# Mutating a nanobody against MsrA

The target is peptide methionine sulfoxide reductase MsrA from Methanococcus maripaludis.

Target sequence: MTNTETAVFGMGCFWSAEELFRKINGVISTEVGFMGGNIKNPTYGQVCRGRSGHIEVVNIIYNPKILKYDDLLELFWNNHDPTTPNRQGWDVGEQYSSHIFYFTEEQKLLAEKSFEKIQKNSELKIVTAIRKASDFFPAEEYHQKYFMKKNNCILNF

Starting nanobody, numbered sequentially along the chain: QVQLVESGGGLVQAGGSLRLSCTASGRTSSILKMAWFRQAPGKEREFLATVNRVLGVTYYMDSVKGRFTISRDKGKNTVYLQMDSLKPEDTAVYYCTAKEAGDLEWGYWGQGTQVTVSS

In silico complex, binder last:
Amino acid sequence: MTNTETAVFGMGCFWSAEELFRKINGVISTEVGFMGGNIKNPTYGQVCRGRSGHIEVVNIIYNPKILKYDDLLELFWNNHDPTTPNRQGWDVGEQYSSHIFYFTEEQKLLAEKSFEKIQKNSELKIVTAIRKASDFFPAEEYHQKYFMKKNNCILNF
Amino acid sequence: QVQLVESGGGLVQAGGSLRLSCTASGRTSSILKMAWFRQAPGKEREFLATVNRVLGVTYYMDSVKGRFTISRDKGKNTVYLQMDSLKPEDTAVYYCTAKEAGDLEWGYWGQGTQVTVSS
């Protein structure tokens, strides 16, 4: 029986976030979608219009014998700007907000500890929200593994 | 757009030191990381060190760890590479590069500065 765990992060455009994590040793699968908002089964268009409360997220299933939650947190912190409210780089909107969605009390404590460490070393205010995970709504298939599919352009189906 | 300009290269004897600098200009607000690579003649471009411009976290390849130090200016638009205990095999063109928040690839490159270490 394989023990697996789930991590969910919002760190800007979920295409780039998925490509970052899907290649990591110990990551079993990734899926992009939405979490944290008030619309069930949202479309990409509904989220982009704003006020849905949904965050673009990458849903990561991983093997905790190979990869620890702290390792995922380190990748999260070092691969986006956690100081820009409602924005990531040129992507403006609440859906691009920096978020950690935790599933367990241990994940919450580790996320909070990592936040304190990062804030201590940052001249700017860290604006990452640490929230309890809620329903995950997958984005349309077009969005899944976008960069992998783009790089494999010979598949005409 | 972002422009990167390296300086500080030159000729130095083995065991010596050089300090390279790289200044970013243009629309720099979304730059997340800056890094140094090098390319020796006939070899592939090699990653050396990076610094997270926002968080200040650094990372080094083992081949240069302890000899090279990456740092940044208080304004965060200039990064430095302090190179100590230089060896002839450090001879290369040294490139500064930058990556924007949300990007997977290094999107901006300087033109490079030559470092030559004589025996």

All structures and binding effects here are computed predictions, not measurements.

1. L32S changes a leucine in the binder's CDR1 that rests against the target's loop residues N79, H80 and D81. Where does the variant land relative to the starting design? Prediction: Far below it, so the starting design remains the best so far. The variant cannot be placed reliably on the target. Serine is small and polar, and probably leaves bare the surface that leucine covered.

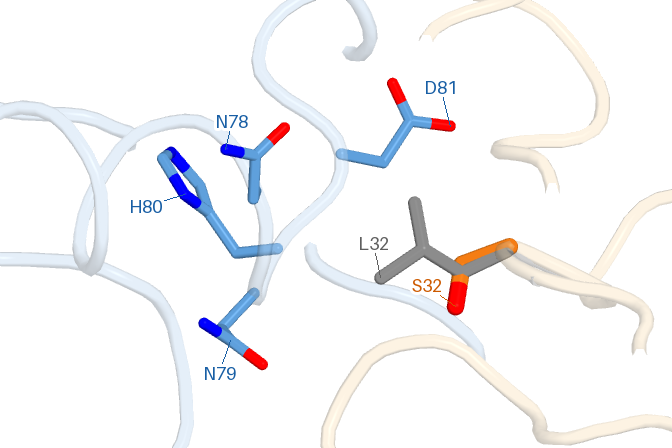
L32S overlaid on the earlier pose, with the old side chain in gray, the new one in orange and target residues N78, N79, H80 and D81 in blue. Throughout, dashed lines are the polar contacts of just the one model drawn; the description keeps to bonds found in a majority of the models.

2. L32G/L104F alters the same leucine and another in CDR3, which lies against the target's helical residues S16, E19, L20 and F147. Is binding tighter, looser or the same? Prediction: Much looser, and no dependable binding arrangement emerges. Glycine removes a side chain at one site while phenylalanine adds a rigid ring at the other, so either a gap or crowding could be responsible.

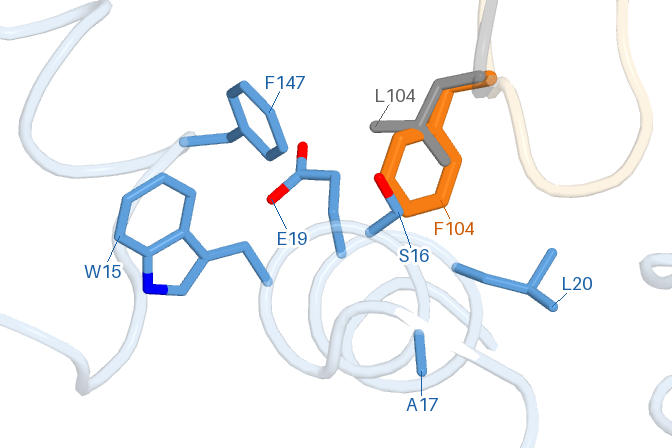
L104F overlaid on the earlier pose, near target residues S16, E19, L20 and F147.

3. L55D replaces a CDR2 leucine that contacts the target's W77 and I118. Following this mutation, how does the binder compare with the best design so far? Prediction: It binds far worse, and its position on the target is uncertain. Tryptophan and isoleucine offer a hydrophobic surface, where a charged aspartate would probably shed water without finding a compensating partner.

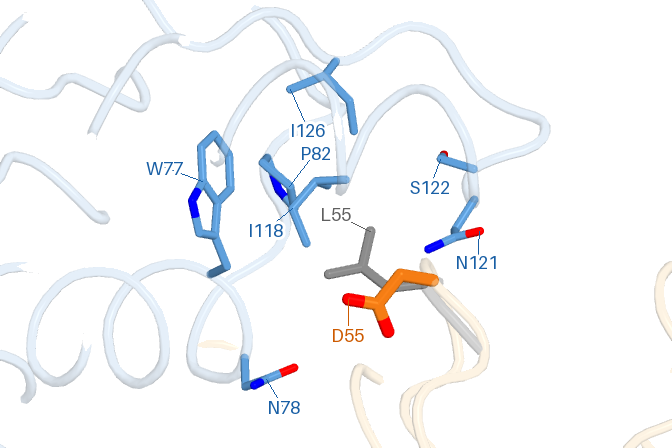
L55D overlaid on the earlier pose, near target residues W77, P82 and I118.

4. L32S/L55E changes both the binder's leucine beside the target's N79 to D81 loop and the one against W77 and I118. Does it improve, impair or maintain binding? Prediction: It likely impairs binding severely. No trustworthy complex is modelled. L32S already does comparable harm alone, so this trial says little about glutamate, although its charge seems ill suited to a hydrophobic patch.

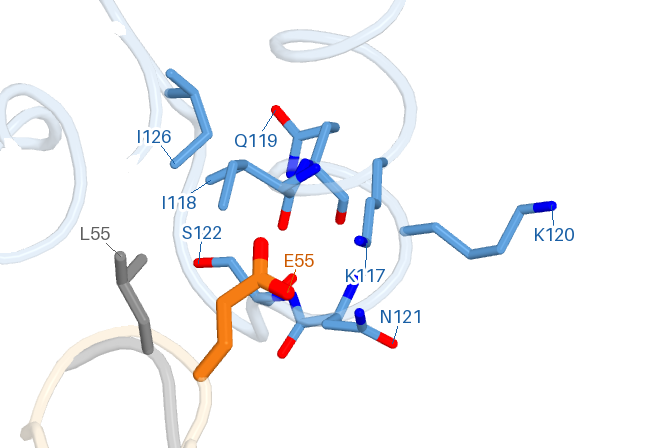
L55E overlaid on the earlier pose, near target residues K117, I118, N121 and S122.

5. L32F/L104N puts an aromatic ring where the binder meets the target's N79, H80 and D81, and an amide where it meets S16, E19, L20 and F147. Verdict? Prediction: Strongly detrimental, with no reliable placement. Phenylalanine may be too bulky for the loop, or asparagine too polar to replace leucine against the helices; the two effects cannot be separated.

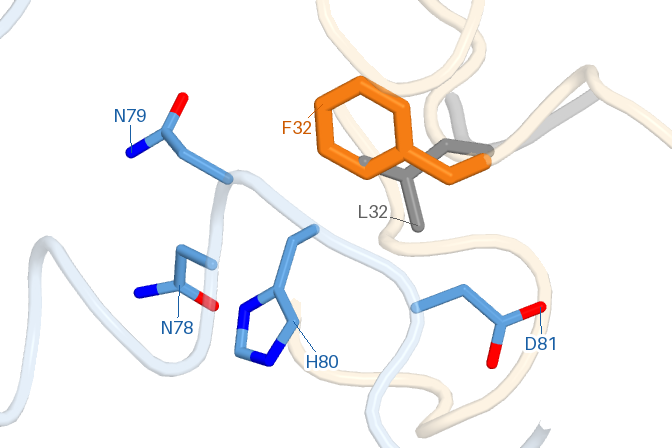
L32F beside target residues N78, N79, H80 and D81.

6. K33R/G102F changes two hydrogen-bonding residues of the binder. K33 in CDR1 bonds to the target's N79 and the backbone of N78, while the backbone of G102 in CDR3 bonds to the target's S16. Where does this variant land relative to the best design so far? Prediction: Far below it. Its contacts are too uncertain to read. Arginine keeps the charge but changes the bonding geometry, and phenylalanine needs much more room than glycine, so either could disturb the fit.

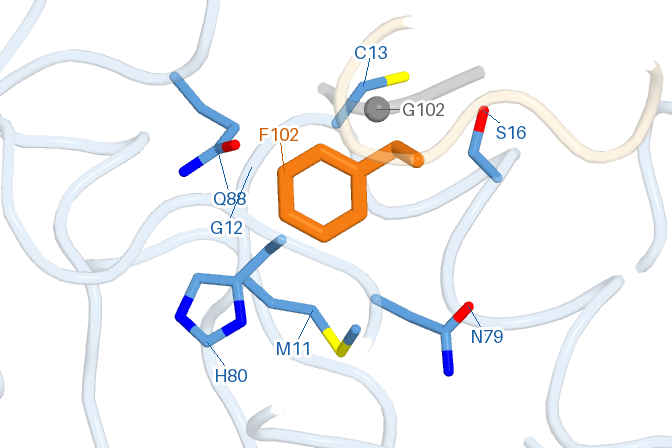
G102F overlaid on the earlier pose, near target residues M11, G12, C13, S16 and N79.

7. S29L/N52Q alters two lightly engaged binder residues: S29 in CDR1 grazes the target's W90, and N52 in CDR2 just reaches its W77 and N78. Tighter, looser or the same binding? Prediction: Much looser, without a convincing bound structure. The slight original contacts do not explain so large a loss.

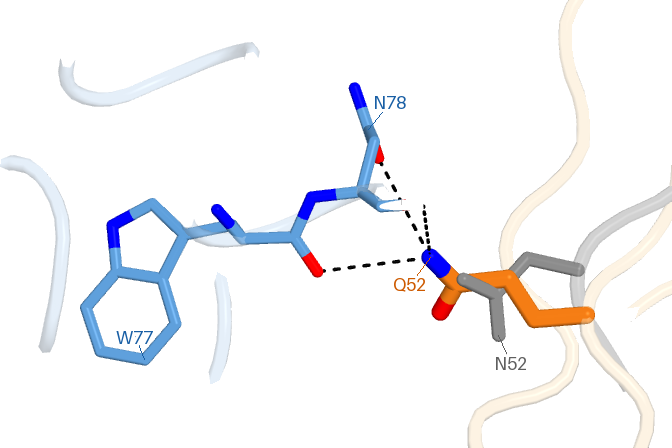
N52Q beside target residues W77 and N78.

8. S30I/V54L enlarges two binder side chains. S30 in CDR1 lies against the target's W90 and hydrogen-bonds to it, and V54 in CDR2 touches the target's D81. Following these mutations, how does the binder compare with the best design so far? Prediction: It binds worse. I30 still contacts W90 but has no hydrogen bond, and L54 still meets D81, while the binder's L32 loses its contact with D81. Either loss could account for the decline.

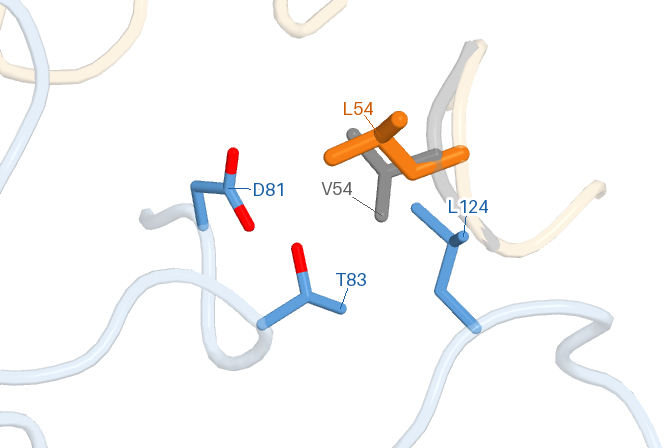
V54L beside target residues D81, T83 and L124.

9. L55E/L104Q replaces the binder's leucine against the target's W77 and I118 and its leucine against S16, E19, L20 and F147. Does the pair improve, impair or maintain binding? Prediction: It likely impairs binding greatly, leaving the binder with no well-defined position. Both mutations bring polar groups to sites that held hydrocarbon, which plausibly weakens two separate parts of the interface.

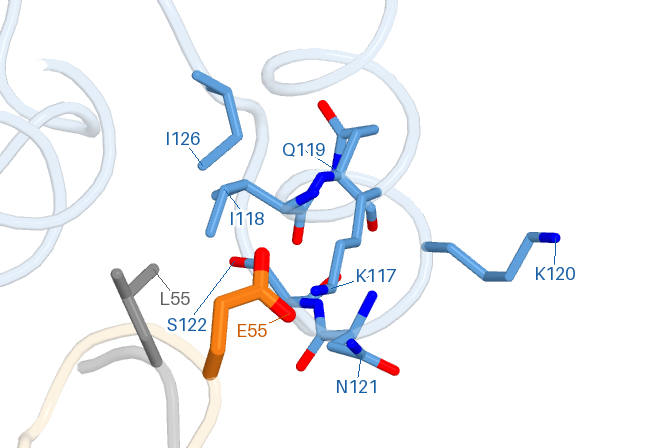
L55E overlaid on the earlier pose, near target residues I118, N121, S122 and I126.

10. L55T/E100P changes the binder's leucine at the target's W77 and I118, along with a CDR3 glutamate that hydrogen-bonds to the target's W90. Verdict? Prediction: Strongly detrimental. The modelled complex is unreliable. Threonine offers less hydrophobic surface than leucine, and proline both removes the bonding side chain and restricts the backbone, possibly reshaping CDR3.

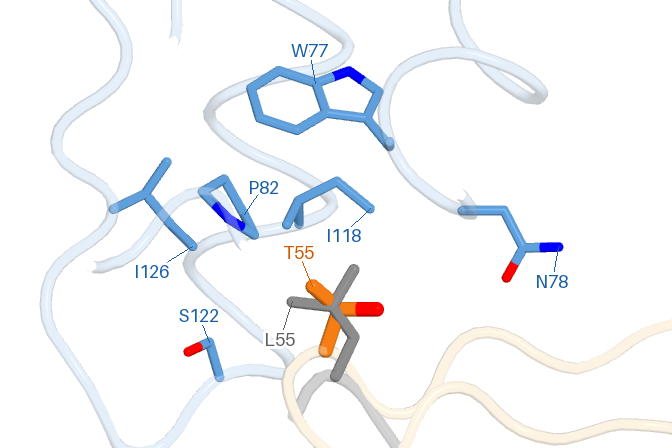
L55T beside target residues W77, N78, P82 and I118.

11. R27K/N52W swaps a CDR1 arginine that leans on the target's W90 and the CDR2 asparagine that skims its W77 and N78. Where does the variant land relative to the best design so far, still the starting sequence? Prediction: Far below it, with no credible docking. Lysine lacks arginine's flat group for lying against a ring, and tryptophan may not fit at position 52. Both trials that enlarge N52 fare badly, but neither tests it alone.

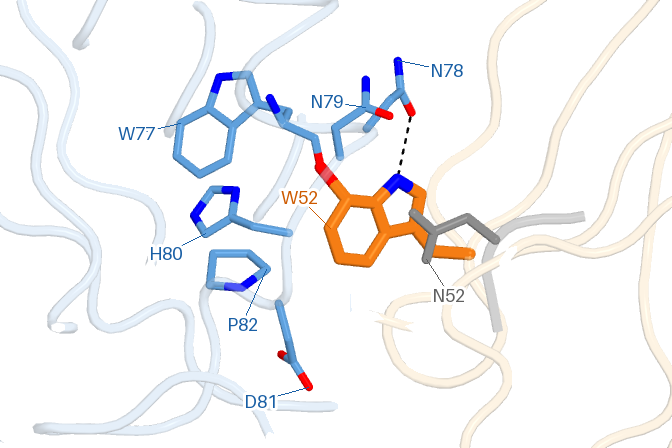
N52W beside target residues W77 through P82.

12. R27Y/V57Y introduces two tyrosines, one for the binder's arginine against the target's W90 and one for a CDR2 valine that only brushes the target's N78. Tighter, looser or the same binding? Prediction: Tighter, and both mutations are carried forward. Y57 lies across the target's W77, N78 and I118, and N78 also gains a contact with the binder's K33 and a hydrogen bond from its N52. Y27 hardly reaches W90, and the binder's S30 loses its hydrogen bond and close contact there. The gain therefore seems to come from fuller coverage around N78, though neither mutation is isolated.

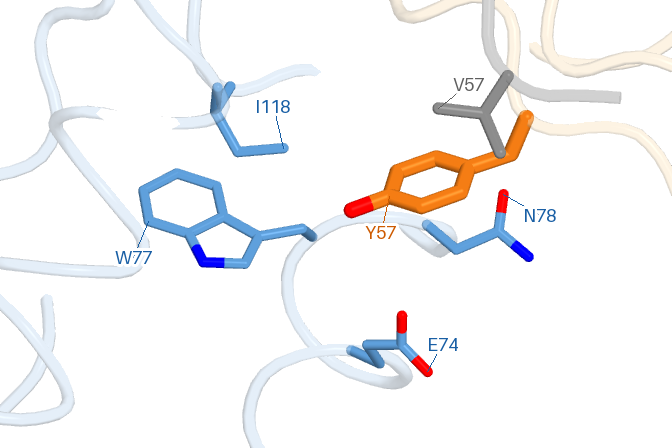
V57Y beside target residues E74, W77, N78 and I118.

13. L32I/G102L changes the binder's leucine on the target's N79, H80 and D81, and the glycine whose backbone bonds to the target's S16. Following these mutations, how does the binder compare with the best design so far? Prediction: It binds far worse. I32 keeps H80 and D81 but loses N79. L102 contacts the target's M11, G12, S16 and A17, and its backbone now bonds to that of N79. Elsewhere, the binder's N52 loses a hydrogen bond to the N78 backbone, Y57 loses contact with N78, and L104 with S16. The added bulk may win local contacts by shifting the rest of the interface.

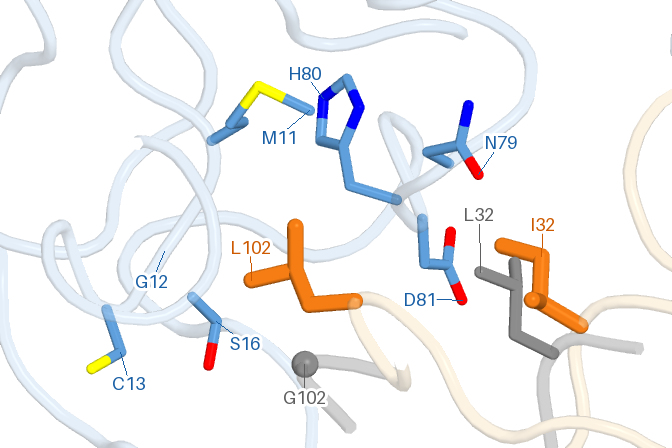
G102L and L32I among target residues M11, G12, S16, N79, H80 and D81.

14. L55T/Y57R alters two CDR2 neighbours: L55 now touches the target's W77, P82 and I118, and Y57 covers its W77, N78 and I118. Does this improve, impair or maintain binding? Prediction: It likely impairs it. T55 retains only I118, while R57 touches N78 and forms a salt bridge with the target's E74. The binder's V54 shifts from D81 to P82. Neither new side chain covers W77, and the salt bridge apparently does not repay the lost hydrophobic contact.

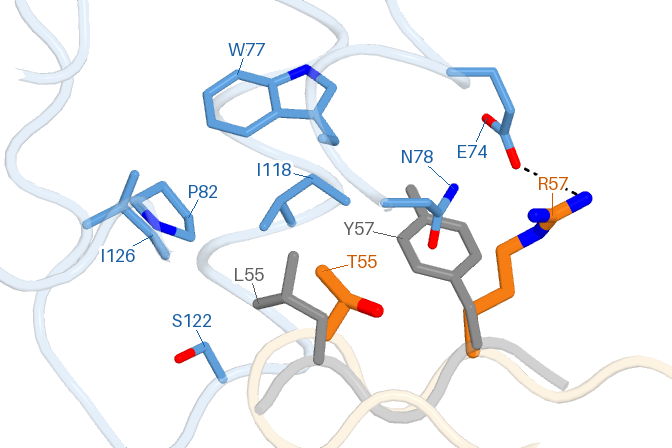
L55T and Y57R beside target residues E74, W77, N78, P82 and I118.

15. L32T places threonine where the binder's leucine meets the target's N79, H80 and D81. Verdict? Prediction: Strongly detrimental, and the binding arrangement becomes uncertain. Like serine, threonine is shorter and more polar than leucine. Although these target residues are polar, they seem to favor a nonpolar side chain of leucine's reach over a hydroxyl group.

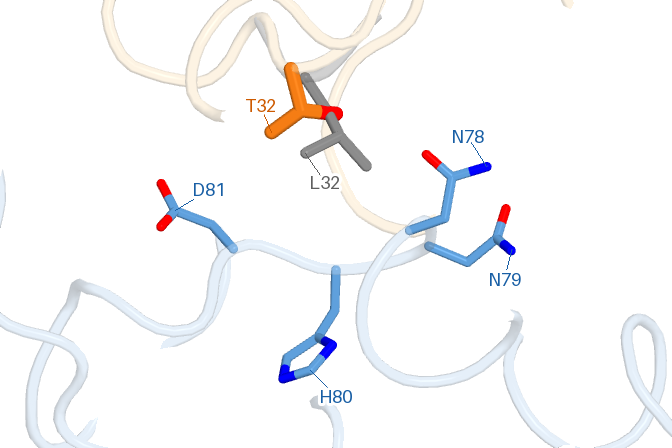
L32T overlaid on the earlier pose, near target residues N78, N79, H80 and D81.

16. L55I substitutes an isomer for the binder's leucine against the target's W77, P82 and I118. Where does the variant land relative to the best design so far? Prediction: Above it, so L55I joins R27Y/V57Y. I55 touches the same target residues, and the binder's K33 gains a hydrogen bond to the backbone of the target's N78. Isoleucine preserves size and hydrophobicity but branches nearer the backbone, which may let the neighbouring loops settle more favorably.

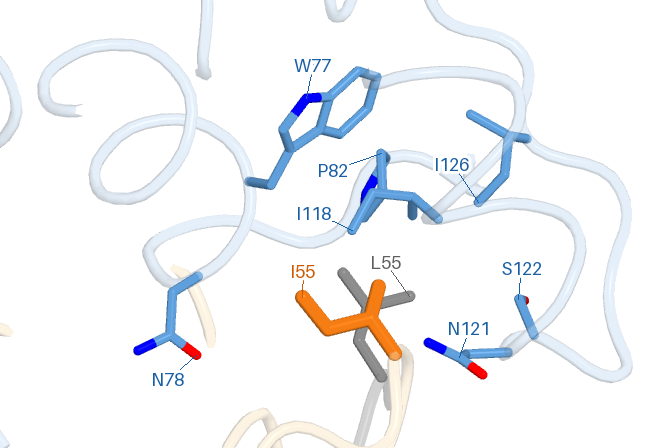
L55I beside target residues W77, N78, P82 and I118.

17. S30I/E100V replaces the binder's S30, now only in glancing contact with the target's G89 and W90, and its E100, which hydrogen-bonds to W90. Tighter, looser or the same binding? Prediction: Tighter, and both mutations are kept. I30 sits against G89 and W90, whereas V100 gives up the hydrogen bond and merely skims them. The binder's I55 trades contact with the target's P82 for N78. Hydrophobic cover of W90 may explain the gain. S30I also appears in the weaker variant of trial 8, but there it accompanies V54L and removes a serine hydrogen bond that is already absent here.

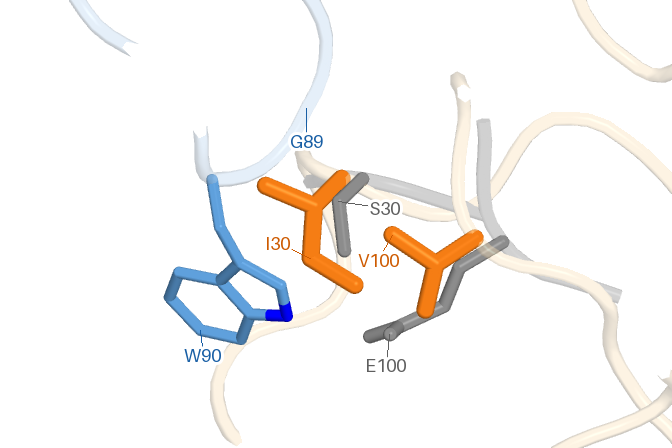
S30I and E100V beside target residues G89 and W90.

The best design overall carries R27Y/S30I/L55I/V57Y/E100V. It is predicted to bind far better than the starting design, and its interface is modelled with confidence.

Final sequence: QVQLVESGGGLVQAGGSLRLSCTASGYTSIILKMAWFRQAPGKEREFLATVNRVIGYTYYMDSVKGRFTISRDKGKNTVYLQMDSLKPEDTAVYYCTAKVAGDLEWGYWGQGTQVTVSS

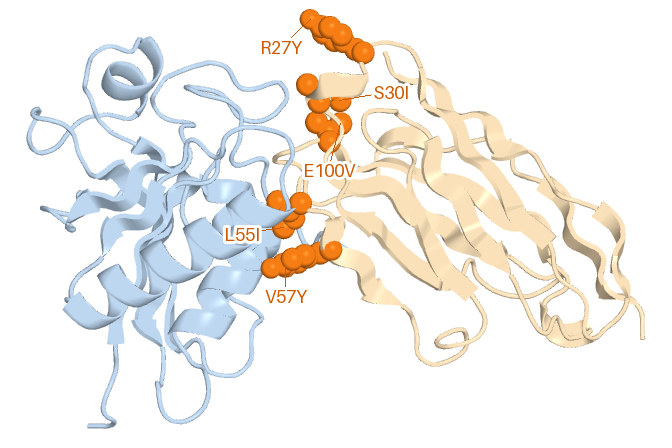
The whole final complex, with the target in pale blue, the binder in pale orange and the side chains that differ from the start as orange spheres.

For this target, the predictions favor well-fitted hydrophobic side chains around hydrogen bonds to the target's N78 and N79. In CDR1, they favor leucine at 32 against the target's N79 to D81 loop; every variant that replaces it fares far worse. In CDR2, they favor isoleucine at 55 against the target's W77 and I118, with tyrosine at 57 extending the cover and, in the final model, hydrogen-bonding to E74. The binder's K33 and N52 supply the bonds around N78, while CDR3 keeps G102 bonded to the target's S16 and L104 against its S16, E19, F147 and I154. At the target's W90, the favored combination is the binder's Y27 and I30 in contact, accompanied by V100. Only positions 32 and 55 are tested singly, so the other preferences are less certain.

The predictions disfavor small polar residues at binder position 32 and negative charge at 55. More tentatively, they argue against threonine at 55, extra bulk at 52 or 102, and polar or aromatic replacements at 104. They also favor preserving the existing fit around the target's W77 and N78 over adding a salt bridge or new contacts at its expense.